Mutations in a minibinder against Acinetobacter baumannii glycine cleavage system H protein

The target is the glycine cleavage system H protein of Acinetobacter baumannii.

Target sequence: MNHPSELKYARTHEWVKIEGDLVITGITDHAQDELGDLVYVETPEVGSQVTAGEQAGVVESVKTASDIHAPVSGTVVEVNTDLEDDPDFVNEDPYGKGWIYKIKPDNIADVEKLLTNAEYEAGL

Starting minibinder sequence: DRELLRRIEAMMRYASRGRFGRRQARLARELLEELRDASPAERARYIRLLRFVVDIFERRVRRERRQ

Predicted complex (target, then binder):
């Protein structure tokens, strides 16, 4: 399992990377491994509001569907349209090509409330 | 749905010879296997997923033809 120390994590298996004043988010290496090969990724709409801890999207594998929860509240500013044709990027490169969407957070300081990699791994 | 099945079969033939589509073919085989014993609710889900798989493949075919 690979959970980079420079990222922050939600207990619901989302990762967060800060890029300027934006949050980039996806699902963790643990989550993609548990789900298996993805068939479909439902992203939120650009321009929509998301609320921390609430559903923002869905990932579907052959075995199951799982909600993607917003790690922080804010406005969706970009989605990874590559996942429309290549949902396997989430399995192959969850922290790189497998990024799912970007949030302009209501309050960037909310990221500091999220888990470190050690805290996330301790709860698995 | 006979039309969806024909599309899946065409995808499978392409994947056996082509440069891409092997992942989609594998996923489709897995979904078809699950469909055999599926309840009505599960059946609807697997058919929806098969459509996603085939749609992705066909978009990839169209993209490759333009290059």
């Amino acid at each position: 399992m690979n959970h980079p120390s420079e990222l922050k994590y939600a207990r619901t298996h989302e990762w967060v990377k800060i890029e300027g004043d934006l949050v980039i988010t996806g699902i963790t290496d643990h989550a993609q491994d548990e789900l298996g090969d993805l068939v479909y990724v439902e992203t939120p709409e650009v321009g929509s509001q998301v609320t921390a801890g609430e559903q923002a999207g869905v990932v579907e594998s052959v075995k199951t569907a799982s909600d993607i929860h917003a790690p922080v509240s804010g406005t969706v500013v970009e989605v990874n349209t590559d996942l429309e044709d290549d949902p396997d990027f989430v399995n192959e490169d969850p922290y790189g090509k497998g990024w799912i969407y970007k949030i302009k957070p209501d309050n960037i300081a909310d990221v500091e409330k999220l888990l470190t990699n050690a805290e996330y791994e301790a709860g698995l | 749905d006979r039309e969806l099945l024909r599309r899946i079969e065409a995808m499978m033939r392409y994947a056996s010879r082509g440069r891409f589509g092997r992942r989609q073919a594998r996923l489709a085989r897995e979904l078809l296997e699950e469909l055999r014993d599926a309840s009505p609710a599960e059946r609807a889900r697997y058919i929806r997923l098969l459509r996603f798989v085939v749609d992705i493949f066909e978009r990839r075919v169209r993209r490759e033809r333009r290059q």

All structures and binding effects described here are computational predictions, with no experimental measurement behind them.

The first design introduces L31I into the starting binder, the initial template, and predicted affinity is essentially unchanged. Leucine and isoleucine both rest against target V62 from helix 2, suggesting that this hydrophobic contact tolerates either shape. The template is retained.

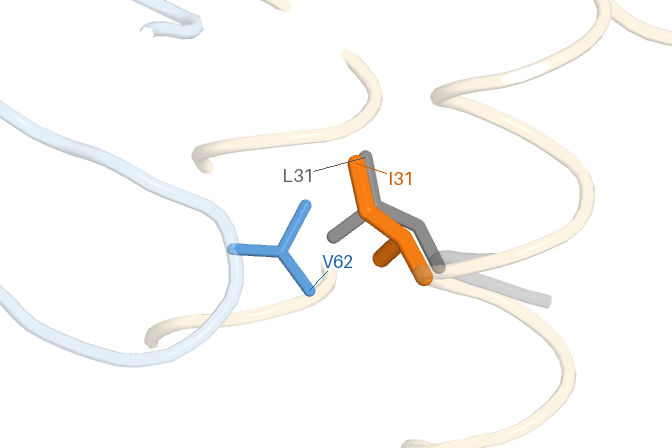
L31I beside target V62, with the old side chain in gray, the new one in orange and the target in blue. Throughout, dashed lines are the polar contacts of just the one model drawn; the text follows the consensus of the predictions, so the two can differ.

With R26N, predicted affinity falls. Binder R26, on helix 2, forms a salt bridge with target D37, whereas the shorter, neutral asparagine makes no stable contact. Nearby binder R23 also loses its hydrogen bonds to target N91 and the L38 backbone, so the cost may extend beyond the lost charge pair.

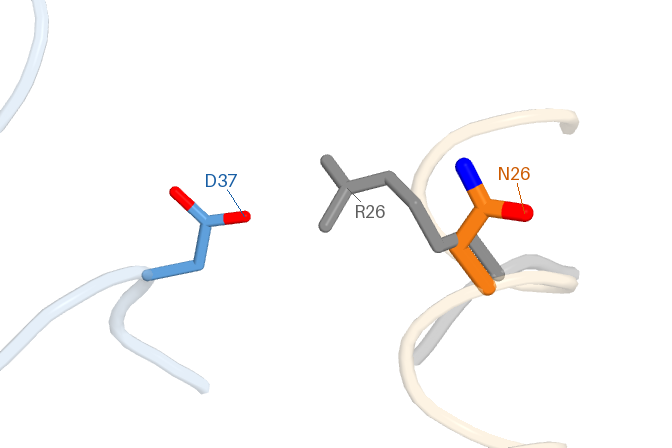
R26N shown with target D37.

The F52H design outperforms the template in silico and replaces it. Phenylalanine at this helix 3 position lies against target Y40. Histidine keeps that contact, reaches target V39 and hydrogen bonds to its backbone. A smaller, polar ring may suit this strand, although the hydrogen bond does not persist in later templates.

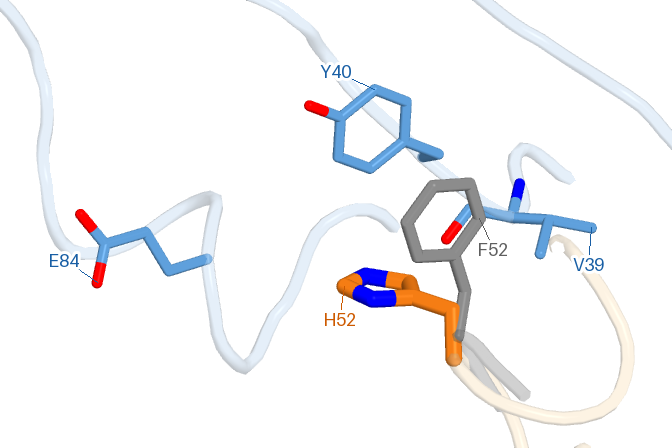
F52H shown with target V39, Y40 and E84.

Combining L31I with E34R raises predicted affinity slightly, and both mutations enter the template. On helix 2, residue 31 stays against target V62, and arginine at 34 settles onto the same valine, which glutamate only grazed. Binder F20 gains contact with target D88, and binder R23 pairs with target D37. Since L31I alone was neutral earlier, E34R may contribute, but it is not tested separately.

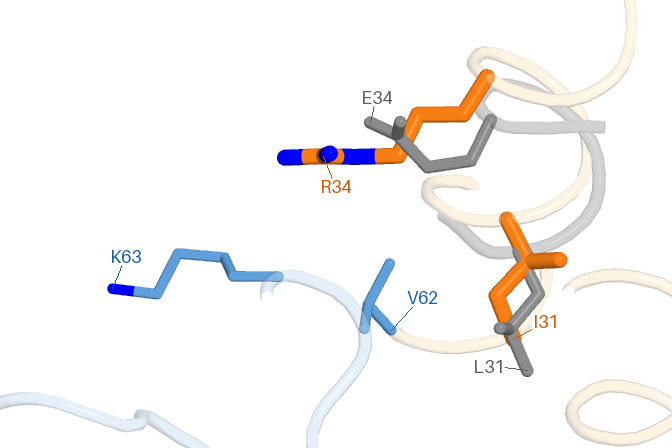
E34R and L31I shown with target V62 and K63.

A design carrying A15M and H52L underperforms in silico and is set aside. Binder position 15, on helix 1, has no lasting target contact with either side chain. Leucine at 52 touches target V39 and Y40 as histidine does, but the recently gained contacts of binder F20 and R23 disappear. Loss of the polar ring is a plausible cause, though an indirect effect of A15M cannot be excluded.

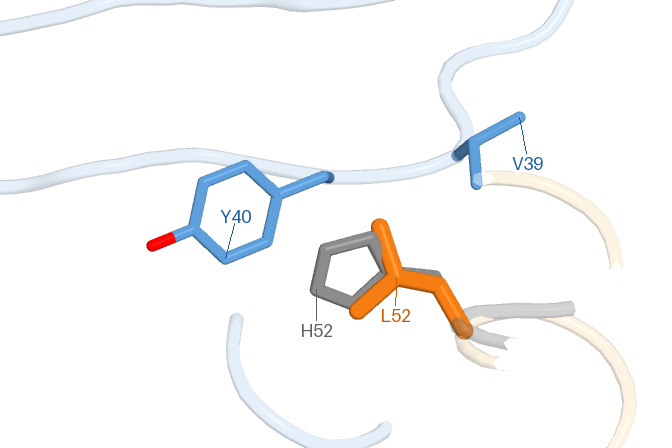
H52L shown with target V39 and Y40.

For I31K with R59N, predicted affinity is far lower, and neither is kept. In the template, I31 lies against target V62, while R59 on helix 3 forms a salt bridge with target D85 and a hydrogen bond to the target E84 backbone. The mutant cannot be placed reliably, so its contacts are unknown. Adding charge at a hydrophobic contact and removing it beside an acidic one could both be harmful.

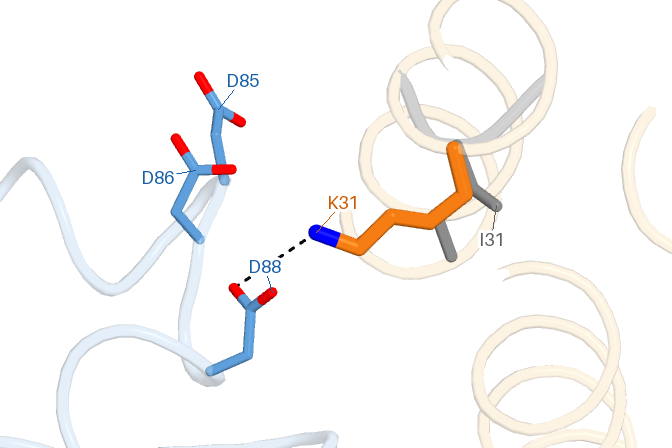
I31K, with the old binder laid onto the new pose, shown with target D85, D86 and D88.

The next design pairs the reversion R34E with I56N, and predicted affinity rises, making it the template. The restored glutamate only brushes target V62. On helix 3, isoleucine at 56 contacts target D85 and P87, while asparagine keeps only D85. A polar amide may be a better neighbor for this carboxylate than a hydrocarbon is, but this comparison alone cannot separate the mutations.

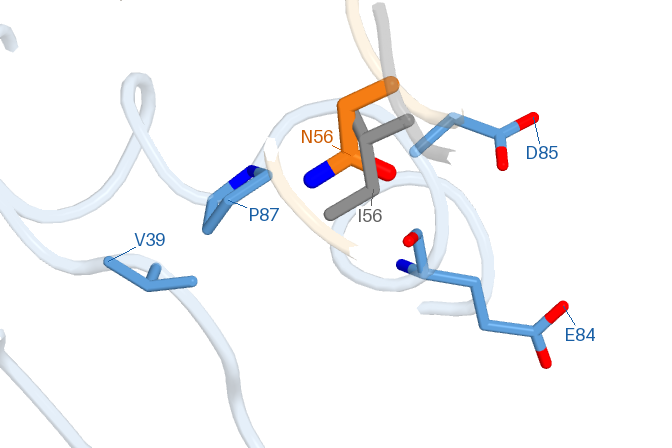
I56N shown with target V39, E84, D85 and P87.

R23T together with R60M makes predicted affinity fall sharply, leaving the template in place. Binder R23 pairs with target D37, lies along D88, and hydrogen bonds to N91 and the L38 backbone; threonine scarcely reaches D88. Methionine at 60, on helix 3, trades salt bridges with target D86 and D88 for simple contact with D85. Both mutations remove positive charge facing an acidic surface, which probably explains the decline.

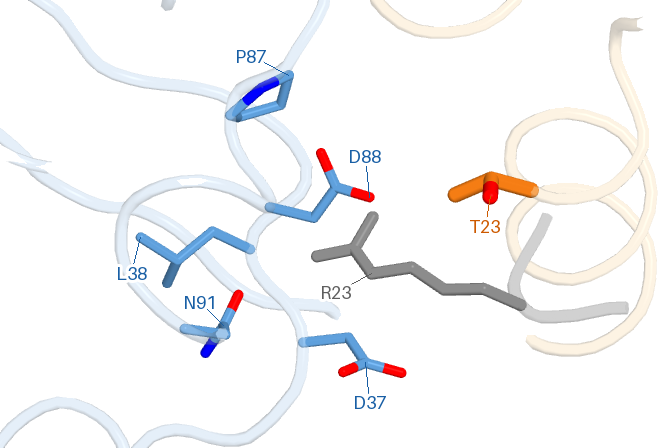
R23T shown with target D37, L38, D88 and N91.

The combination of R26H and N56V underperforms by a wide margin in silico and is dropped. Histidine at 26 offers target D37 a hydrogen bond in place of a salt bridge, and binder R23 shifts its own salt bridge from target D37 to D88. Valine at 56 still meets target D85 but lacks a polar group. Either change could account for the loss.

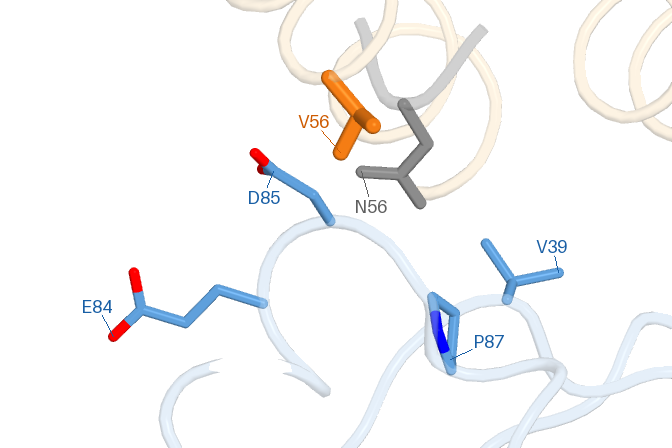
N56V shown with target V39, E84, D85 and P87.

With R23K and V53I, predicted affinity is much lower, and the template stands. Lysine forms salt bridges with target D37 and D88 but lacks arginine's hydrogen bonds to target L38 and N91, suggesting that charge alone is insufficient. Isoleucine at 53, on helix 3, stays against target V39, yet binder L27 and H52 lose contact with that valine, so crowding may also contribute.

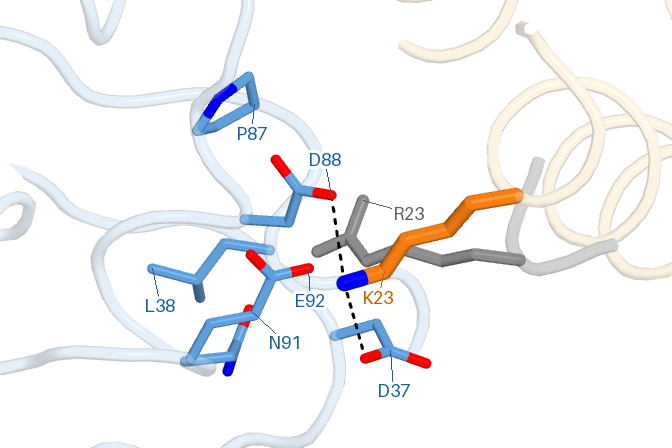
R23K shown with target D37, L38, D88 and N91.

The reversion I31L leaves predicted affinity about level, and the template keeps I31. Both side chains contact target V62, again indicating that they are interchangeable here.

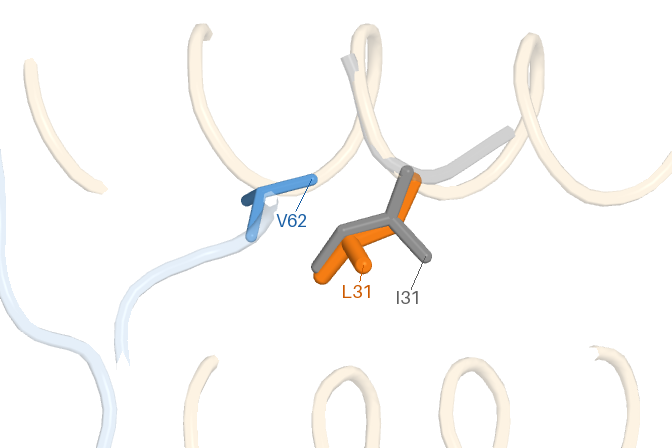
I31L shown with target V62.

When H52Y and N56R are introduced together, predicted affinity falls steeply, and both are discarded. Tyrosine keeps contact with target Y40 but loses V39. Arginine at 56 extends across target Y40, E84 and D85 and hydrogen bonds to the V39 and E84 backbones, while binder R23 separates from target D37. The larger side chains may shift the binder, gaining local contacts at the expense of others.

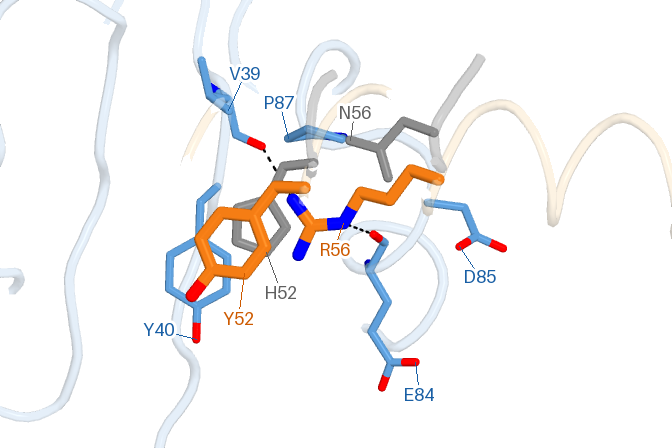
N56R and H52Y shown with target V39, Y40, E84, D85 and P87.

The single reversion N56I strongly underperforms in silico and is not adopted. Isoleucine touches target D85 and regains P87, but binder F20 loses target D88, and binder R23 and L27 no longer nestle against target D37. This design isolates position 56 and supports asparagine as the source of the earlier gain, perhaps because it lets helix 2 seat more closely.

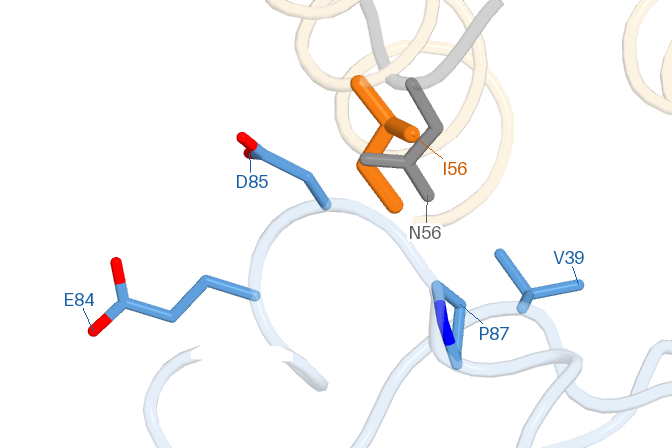
N56I shown with target V39, E84, D85 and P87.

L49T gives a far lower predicted affinity and is not carried forward. Leucine on helix 3 lies against target V39 and E60; threonine keeps the V39 contact and hydrogen bonds to E60. That bond apparently fails to compensate for the lost hydrophobic bulk. Binder E30 also comes close to the like-charged target D37, and binder R23 loses its hydrogen bond to target N91.

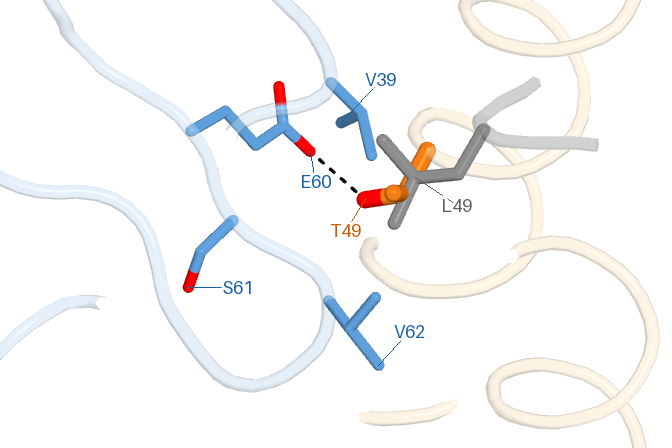
L49T shown with target V39, E60, S61 and V62.

The best design overall is the template produced by R34E and I56N. It differs from the start by L31I, F52H and I56N, has a far higher predicted affinity, and its interface is modelled with confidence.

Final sequence: DRELLRRIEAMMRYASRGRFGRRQARLAREILEELRDASPAERARYIRLLRHVVDNFERRVRRERRQ

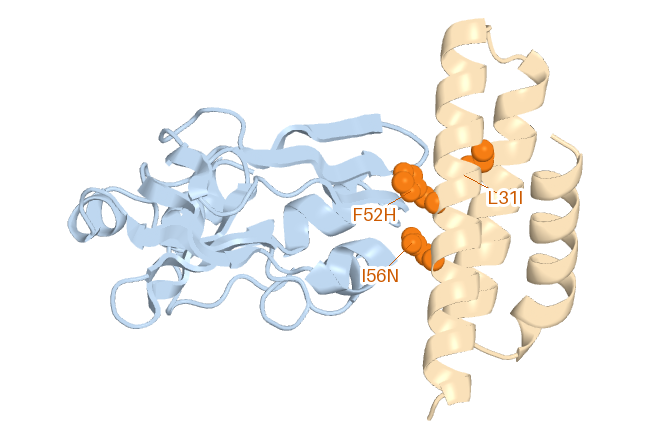
The final complex, with the target in pale blue, the binder in pale orange and side chains that differ from the start as orange spheres.

The predictions favor a binder that covers target V39, Y40 and V62 with well-fitted side chains and meets the surrounding acidic residues with arginines. Binder L27, L49 and V53 cover target V39, with leucine preferred to threonine at 49, and either leucine or isoleucine at 31 serves target V62. Binder R23 and R26 engage target D37, and binder R59, R60 and R63 engage target D85, D86 and D88. Binder R45 and R48 pair with target E60, though neither is varied.

At binder positions 52 and 56, the predictions favor modestly sized polar residues: histidine against target V39 and Y40, and asparagine beside target D85. They argue against isoleucine at 56, a small polar residue at 49 and loss of the salt bridge at 26. Paired mutations suggest, less firmly, avoiding charge at 31, larger side chains at 52, 53 and 56, and replacement of the arginines at 23, 59 and 60.